Designing a minibinder for a bacterial DUF302 protein

A tryptophan stands out from a β-strand of the target, a bacterial DUF302 domain-containing protein, offering its broad aromatic ring to a 63-residue minibinder.

Target sequence: MLLIIVRTDHTTDKLVSVIESKGMKVFARVDHQKNAQSADLSLRPTQVVMFGNPKAGTPLMNCEQTVAIDLPQKILISEDADKKVWLSYNNPDYLKTRHNIKGCDTEIANISKALNAISTAATAK

Starting binder: LSREEIERHIREAIRRARREARERGLLGHEINVLVRIPDRNGIIHILPLYVRVTEDGAEVELQ

Modelled complex:
Amino acid sequence: MLLIIVRTDHTTDKLVSVIESKGMKVFARVDHQKNAQSADLSLRPTQVVMFGNPKAGTPLMNCEQTVAIDLPQKILISEDADKKVWLSYNNPDYLKTRHNIKGCDTEIANISKALNAISTAATAK
Amino acid sequence: LSREEIERHIREAIRRARREARERGLLGHEINVLVRIPDRNGIIHILPLYVRVTEDGAEVELQ
């Protein structure tokens, strides 16, 4: 195994570190590639980190309880066919549309800012 | 996302990064550039790049 060549794991480890440094809890780290390998299937590197804090999620669920199906927030770390490593997450504006949320514009904006900051810090060199 | 769409977003991100690098005195230095691509399904995709931008060119290293 090459010493430092697993870039998706490196990015995921840094993401977890950034999340915890901001005082949030990491609820789960799902390695879909490892799970696929356990079933004798192939998948490019694909990991999901689920994280949050109740101060962000609870007000949103009070606006519209069904948003809970899309919480806690999660970030996908994946490697595409060209070996590029991506981070992806649900746009909080999409959550407002999907769940027909009335109000909570400040809470949605705060979540968007937090996701932006986390993804920026996790990908800094 | 299509390859053409990704490439268009990369070019746009590099143009913005060049303007910022010029303002910060960082032309010729390696900087982080995040290509942020919202899609129609409500996902934001982020491609981190490490680039050395000059006034008329760029060298790109993938994360």

All structures and binding effects here are computed predictions, and none is an experimental measurement.

The binder's second strand pairs with the target's strand: Gly42, Ile44 and Ile46 form backbone hydrogen bonds with target Asn91, Tyr89 and Leu87, respectively. Binder Ile6, Ile37, His45 and Leu47 gather around the tryptophan, Trp86. Each mutant is made from the working design, the best binder so far.

How well does the binder hold after Asn32 to Ile, Ile43 to Trp, Leu47 to Gln and Leu62 to Glu?

Result: Far less well, by prediction. Leu47 originally lies against target Lys84 and Trp86, and Leu62 against Lys84. Polar replacements may spoil that packing, but the mutant has no reliable modelled placement to confirm it.

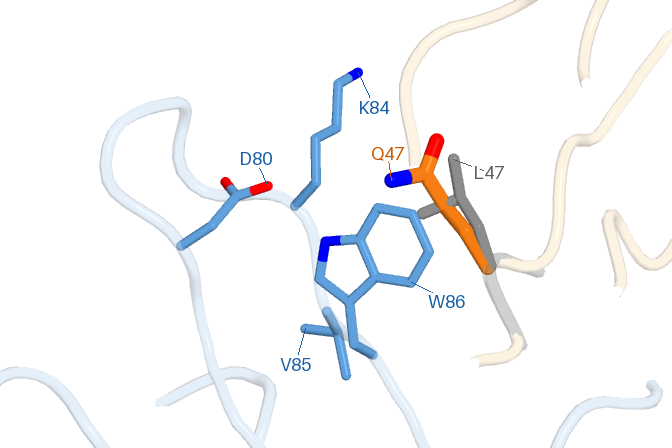
Leu47 to Gln near target Lys84 and Trp86, with the old side chain gray, the new one orange and target residues blue. Throughout, dashed lines are the polar contacts of just the one model drawn; the text follows the consensus of the predictions, so the two can differ.

How does a mutant with Ile10 to Lys, Ile14 to Leu, Arg36 to Val and Thr54 to Ser compare?

Result: It is predicted to bind more tightly and becomes the working design. In the first strand, Val36 gives up arginine's hydrogen bonds to target Asn116, Ser119 and Thr120, and the other positions make no lasting contact. Valine's preference for strands may help, but the contacts do not explain the gain.

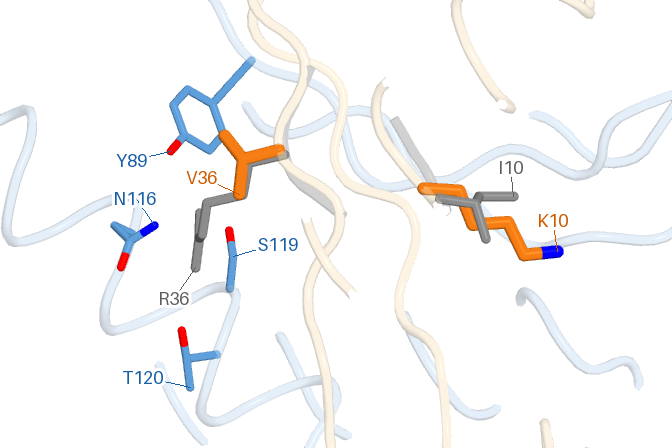
Arg36 to Val and Ile10 to Lys, with target Asn116, Ser119 and Thr120.

Do Asn41 to Tyr, Val53 to Leu, Ala58 to Val and Val60 to Ile raise, lower or preserve binding?

Result: They raise predicted binding and are carried forward. Loop residue 41 still only grazes target Tyr94, while binder Gln63 gains packing against target Lys84 and Val85. The other mutations enlarge strand side chains off the interface, perhaps filling out the binder's core.

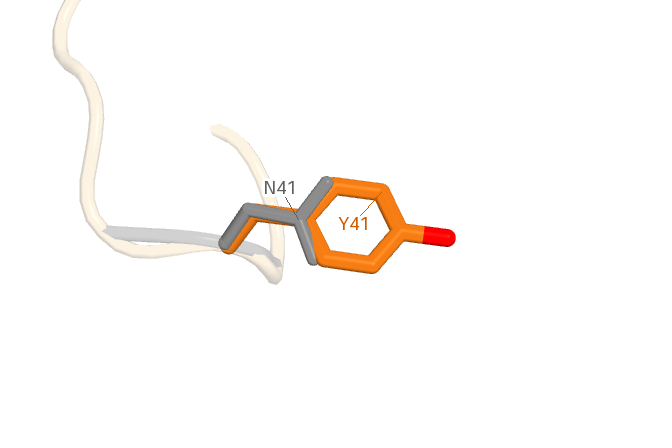
Asn41 to Tyr, with no target residue close enough to draw.

Could Ile43 to Phe, Ile44 to Lys, Ile46 to Lys and Tyr50 to Pro cost the binder some grip?

Result: Yes, the modelled grip loosens greatly. Strand pairing survives, but Lys46 trades packing against target Leu87 for hydrogen bonds, bringing charge into a partly hydrophobic spot. Pro50 loses tyrosine's contacts with target Thr123 and Lys125. Either could outweigh Phe43's new contact with target Asn90.

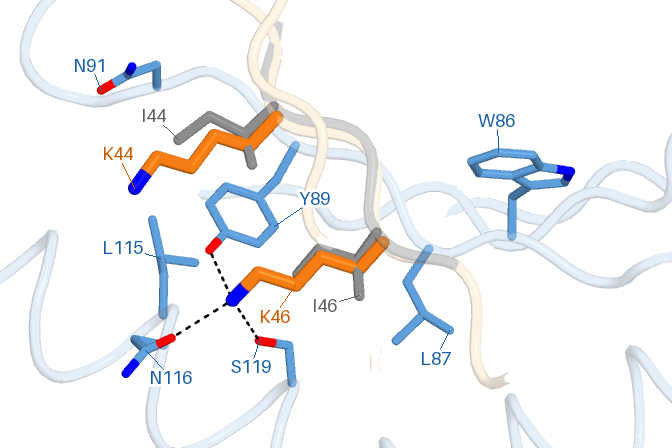
Ile46 to Lys and Ile44 to Lys, with target Leu87, Tyr89 and Asn91.

After Val36 to Leu, Ile43 to Gln, Ile44 to Pro and Leu47 to Asp, how well does it bind?

Result: Much less well, the prediction suggests, and no dependable complex emerges. Proline lacks the amide hydrogen used in strand pairing, so it plausibly disrupts the link to target Tyr89. Asp47 would also put charge beside target Trp86.

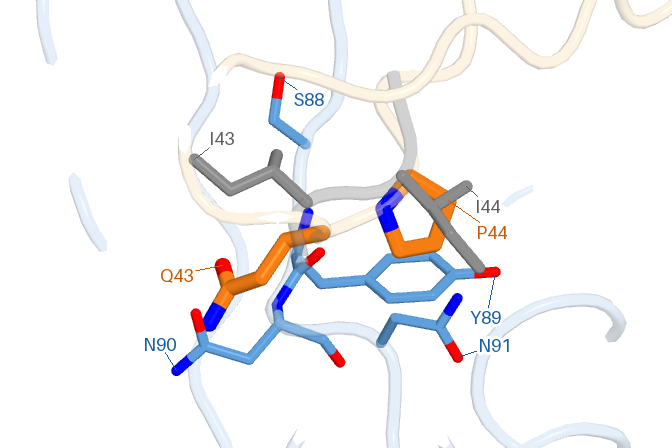
Ile44 to Pro and Ile43 to Gln, laid onto the working design's pose beside target Ser88 through Asn91.

How does binding compare with Arg3 to Glu, Asn32 to Phe, Tyr41 to Gly and Leu53 to Asn in place?

Result: It is computed to be far weaker. Phe32 settles against target Thr123 and Ala124, but the binder's helix loses the salt bridge from Arg3 to target Asp82. Polar Asn53 may also unsettle the fold.

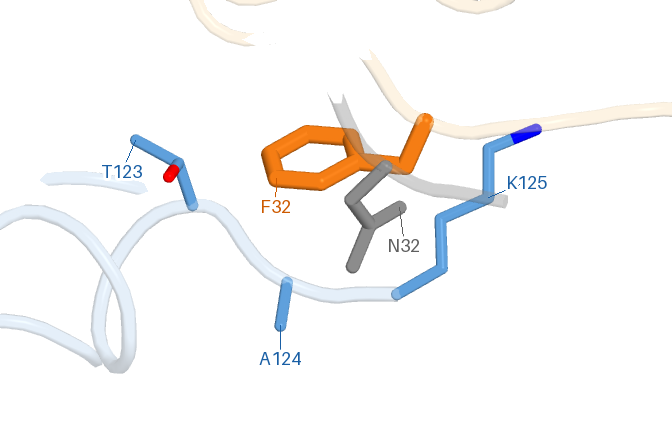
Asn32 to Phe, with target Thr123, Ala124 and Lys125.

What do Tyr41 to Phe, Ile43 to Ser, Ile44 to Leu and Leu47 to Ile do to affinity?

Result: They sharply lower predicted affinity. Positions 44 and 47 keep their contacts, although binder Gln63 lets go of target Lys84 and Val85. Losing strand-favoring isoleucines at 43 and 44 may matter, but the contacts hardly explain so large a drop.

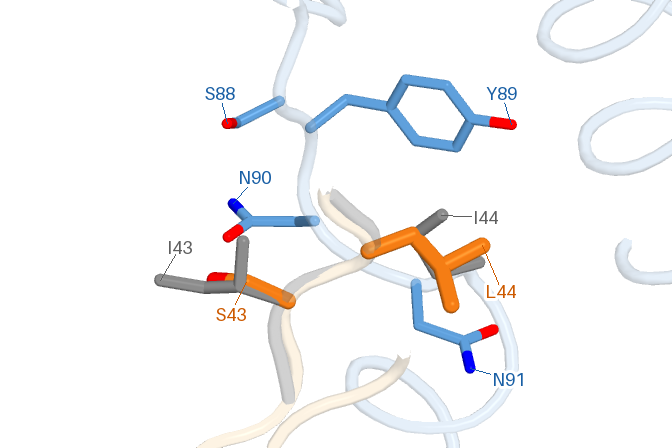
Ile44 to Leu and Ile43 to Ser, with target Ser88 through Asn91.

Might Leu1 to Phe, Ile37 to Pro, His45 to Glu and Ile46 to Leu loosen the hold?

Result: Yes, the expected hold is far looser, and the mutant cannot be placed with confidence. In the working design, Leu1, Ile37 and His45 all touch target Trp86, so the mutations probably disturb the ring's cover. Proline may also distort the first strand.

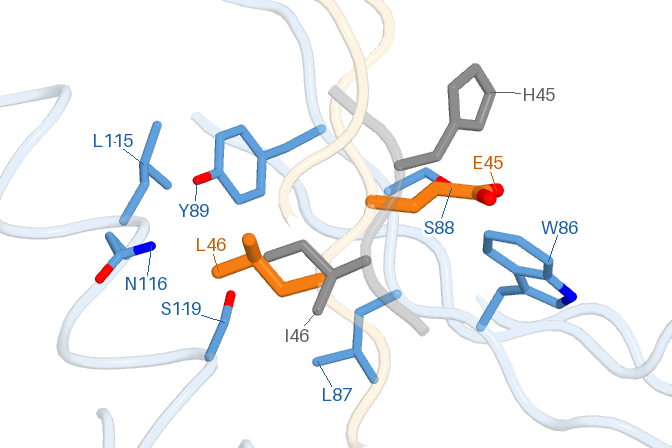
Ile46 to Leu and His45 to Glu, laid onto the working design's pose beside target Trp86 through Tyr89.

How well does the binder fare after Leu1 to Ile, Arg3 to His, Gly42 to Ser and Leu47 to Asn?

Result: Far worse, in the prediction. Ile1 leaves target Trp86, and His3 scarcely reaches target Asp82, ending the salt bridge. New contacts from Ser42 to target Tyr94 and from Asn47 to the backbone of target Val85 apparently cannot compensate.

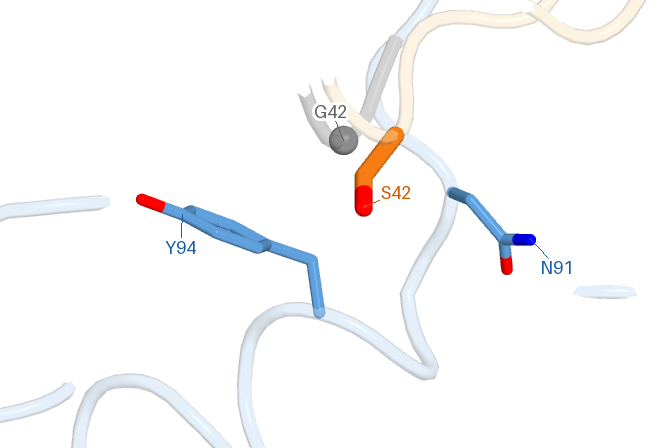
Gly42 to Ser, with target Asn91 and Tyr94.

How does a mutant carrying Asn32 to Glu, Val36 to Ile, Leu47 to Phe and Pro48 to Tyr bind?

Result: Much more weakly than the working design, as modelled. Phe47 adds packing against target Lys84, and Tyr48 against target Leu87. However, binder Tyr50 and Gln63 lose hydrogen bonds to the target backbone, so the larger rings may displace their neighbors.

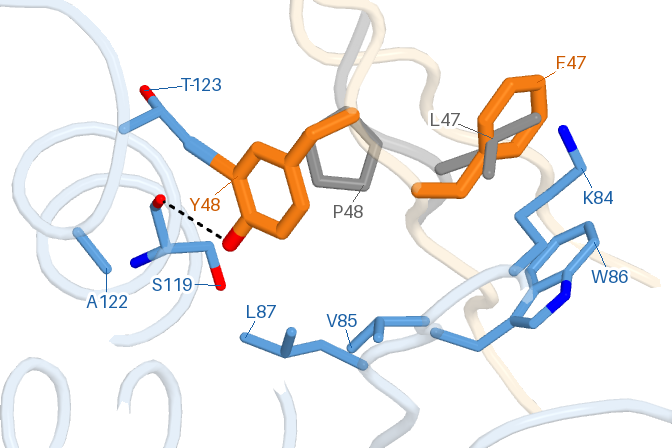
Pro48 to Tyr and Leu47 to Phe, with target Lys84, Trp86, Leu87 and Thr123.

Does binding rise, fall or hold with Ile44 to Met, Ile46 to Arg, Leu47 to Asp and Leu62 to Ile?

Result: Predicted binding falls steeply, leaving no trustworthy bound structure. Ile46 normally rests against target Leu87 and Tyr89, and Leu47 against target Trp86. Burying charges on these surfaces is probably costly because charged groups must shed water.

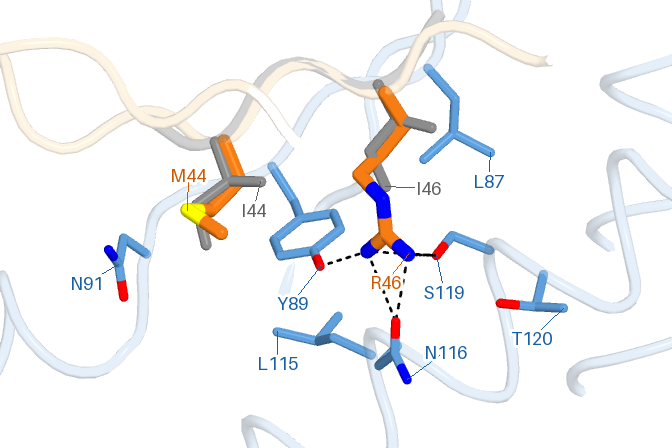
Ile46 to Arg and Ile44 to Met, with target Leu87, Tyr89 and Asn91.

Could Asn32 to Tyr, Leu34 to Asn, Ile43 to Glu and Tyr50 to Trp weaken the grip?

Result: Yes, the computed grip weakens greatly. Tyr32 and Asn34 hydrogen-bond to target Thr123, and Glu43 to target Asn90. Yet position 34 stops packing against target Thr120, and binder Ile46 against target Leu87 and Tyr89. Polar contacts seem a poor exchange for that close fit.

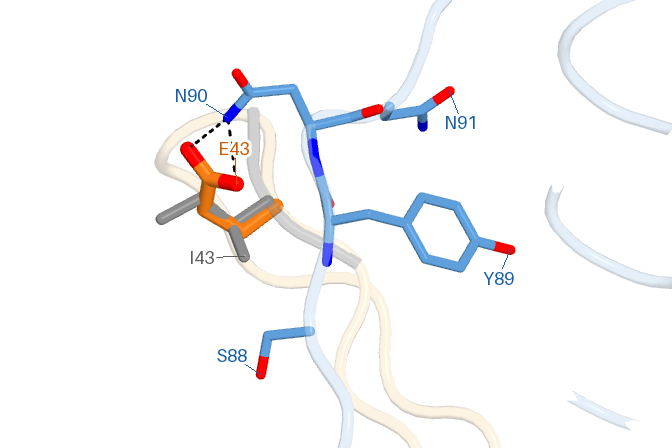
Ile43 to Glu, with target Ser88 through Asn91.

After Asn32 to Asp, Leu34 to Ile, Ile37 to Asn and Ile46 to Met, how well does it bind?

Result: Less well, by prediction. Asn37 only brushes target Trp86, and Met46 keeps its backbone bond but shifts its side chain from target Leu87 toward Ser119. Reduced hydrophobic contact is a plausible cause.

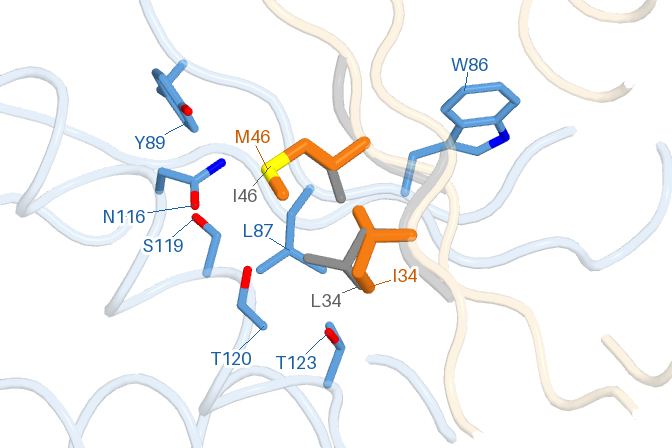
Ile46 to Met and Leu34 to Ile, with target Leu87, Tyr89, Ser119 and Thr120.

How does the mutant with Ile6 to Val, Glu20 to Arg, Glu23 to Arg and Leu62 to Met compare?

Result: It is expected to bind more tightly and becomes the working design. The smaller Val6 still meets target Trp86, while the helix arginines and Met62 make no lasting target contact. Binder Asn32 gains packing against target Ala124 and a hydrogen bond to the backbone of target Lys125. The benefit may be indirect, and no single mutation can be credited.

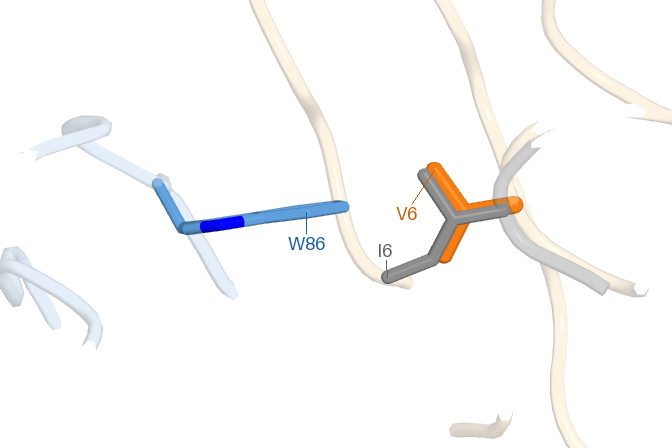
Ile6 to Val, with target Trp86.

Do Val6 to Ile, Val36 to Phe, Gly57 to Glu and Val58 to Glu raise, lower or preserve affinity?

Result: They lower modelled affinity. Phe36 reaches target Asn116 and Ile6 stays on target Trp86, but binder Asn32 loses its recent contacts. The glutamates, off the interface, may destabilize the third strand.

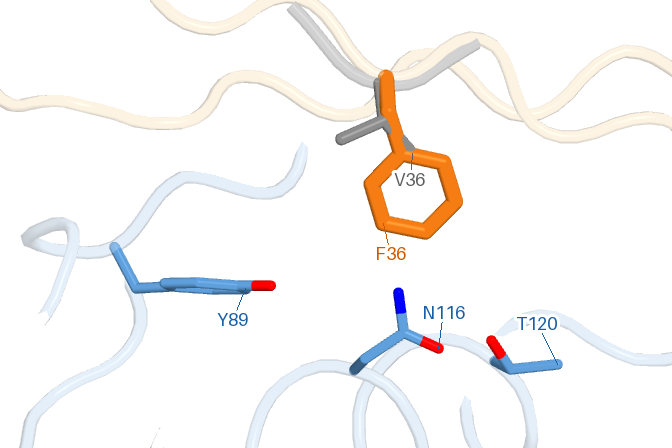
Val36 to Phe, with target Tyr89, Asn116 and Thr120.

Might Leu47 to Val, Pro48 to Ser, Tyr50 to Pro and Gln63 to His cost some grip?

Result: Yes, a great deal, the prediction indicates. Val47 still meets target Trp86, but Ser48 only skims target Thr123 and Pro50 abandons target Lys125. His63 loses glutamine's links to target Arg7, Lys84 and Val85. Together these losses probably loosen the interface's edges.

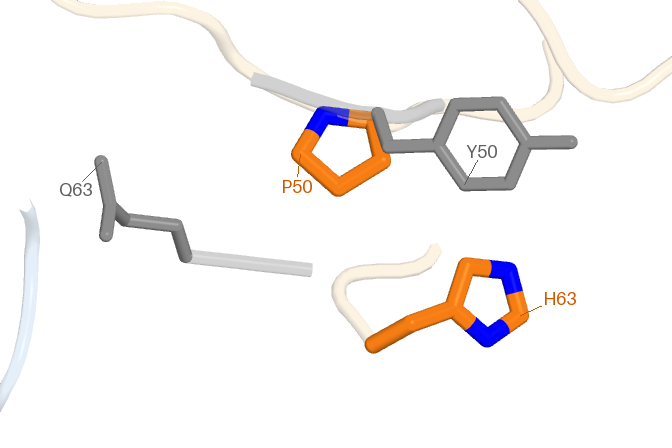
Gln63 to His and Tyr50 to Pro, with the old binder laid onto the new pose and no target residue near enough to draw.

How well does it bind after Asn32 to Gln, Tyr41 to Asn, Ile44 to Asn and Pro48 to Phe?

Result: About as well as before, by prediction, so the working design stays. Asn44 preserves the backbone bond to target Tyr89 and the packing against target Tyr89 and Asn91. Phe48 spreads across target Val85, Leu87 and Thr123, and Gln32 hydrogen-bonds to target Thr120 and Thr123. The mutations may each be neutral, or may offset one another.

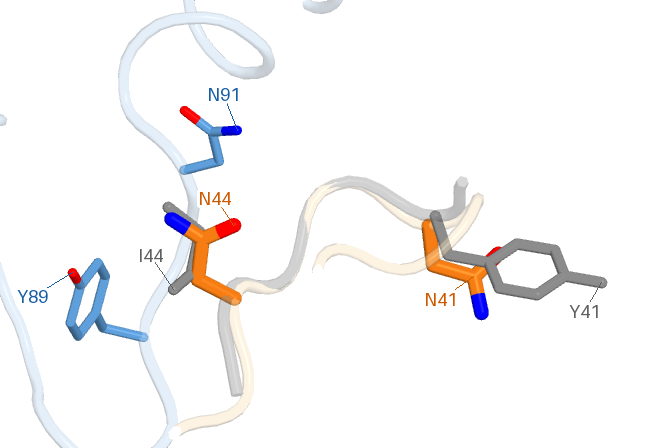
Ile44 to Asn and Tyr41 to Asn, with target Tyr89 and Asn91.

How does binding compare after Arg3 to Glu, Pro48 to Arg, Tyr50 to Arg and Val58 to Glu?

Result: It is predicted to be far weaker. Glu3 puts negative charge beside target Asp82, likely turning attraction into repulsion. Arg48 still touches target Thr123, but Arg50 loses contact with target Lys125, which is also positive.

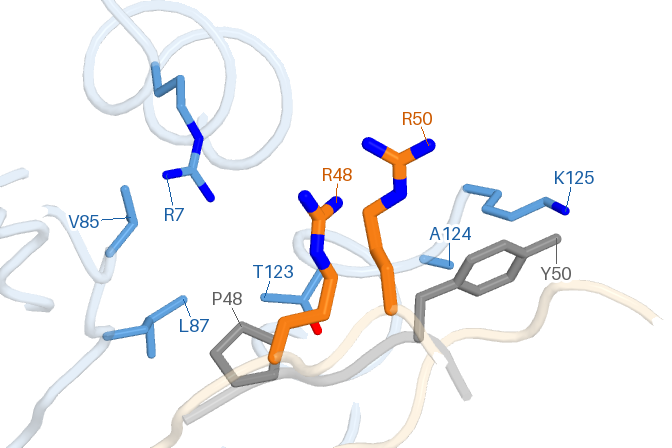
Pro48 to Arg and Tyr50 to Arg, with target Arg7, Thr123 and Lys125.

What do Leu34 to Glu, Pro38 to Arg, Ile46 to Val and Gln63 to Ile do to binding?

Result: They greatly lower computed binding. The shorter Val46 keeps target Leu87 but no longer reaches target Tyr89, and Ile63 retains target Arg7 while losing Lys84 and Val85. Hydrogen bonds from Glu34 to target Thr120 and Thr123 apparently fail to make up the difference.

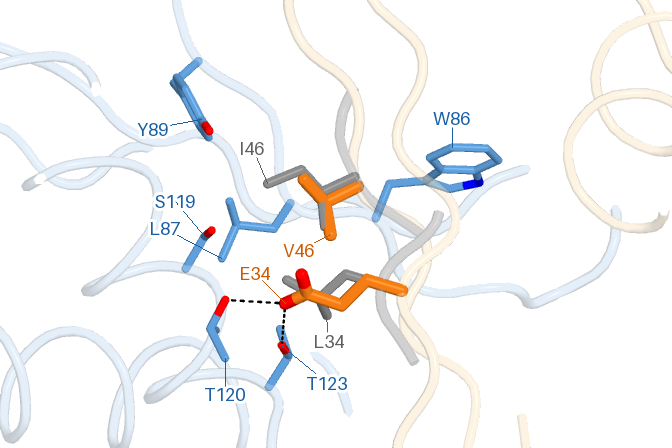
Ile46 to Val and Leu34 to Glu, with target Leu87, Tyr89, Thr120 and Thr123.

The best design overall is the mutant that introduces Val6, Arg20, Arg23 and Met62. It inherits Lys10, Leu14, Val36 and Ser54, along with Tyr41, Leu53, Val58 and Ile60, and is predicted to bind far better than the starting binder.

Final binder: LSREEVERHKREALRRARRRARRRGLLGHEINVLVVIPDRYGIIHILPLYVRLSEDGVEIEMQ

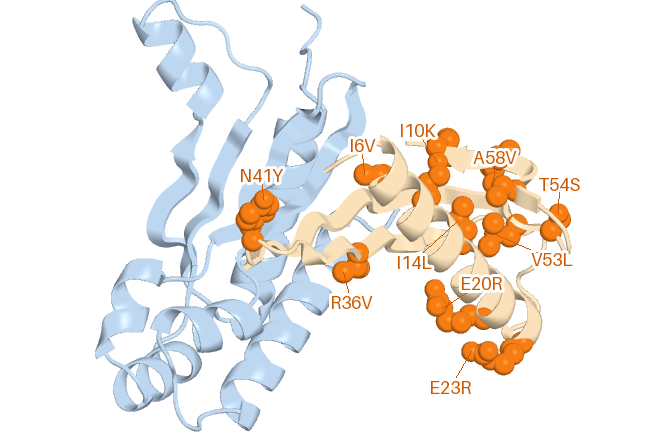
The whole final complex, with the target pale blue, the binder pale orange and side chains that differ from the start as orange spheres.

The predictions favor a binder that pairs its backbone at positions 42, 44 and 46 with the target's strand and surrounds target Trp86 with aliphatic side chains at 1, 6, 37 and 47, plus His45. Ile46, spanning target Leu87 and Tyr89, and Leu47 look worth keeping exactly: every mutant replacing either fares worse, though always alongside other mutations.

Around that center, they favor positive Arg3 opposite target Asp82, hydrophobic Leu34 on target Thr120, aromatic Tyr50 against target Lys125, and hydrogen-bonding amides at 32 and 63. Asn44 and Phe48 appear tolerable in combination. The predictions argue against new prolines in the strands, charges at 46 or 47, an acid at 3, and giving up packing for extra hydrogen bonds. The predicted gains come from mutants that leave the central contacts intact and mostly change residues away from the interface.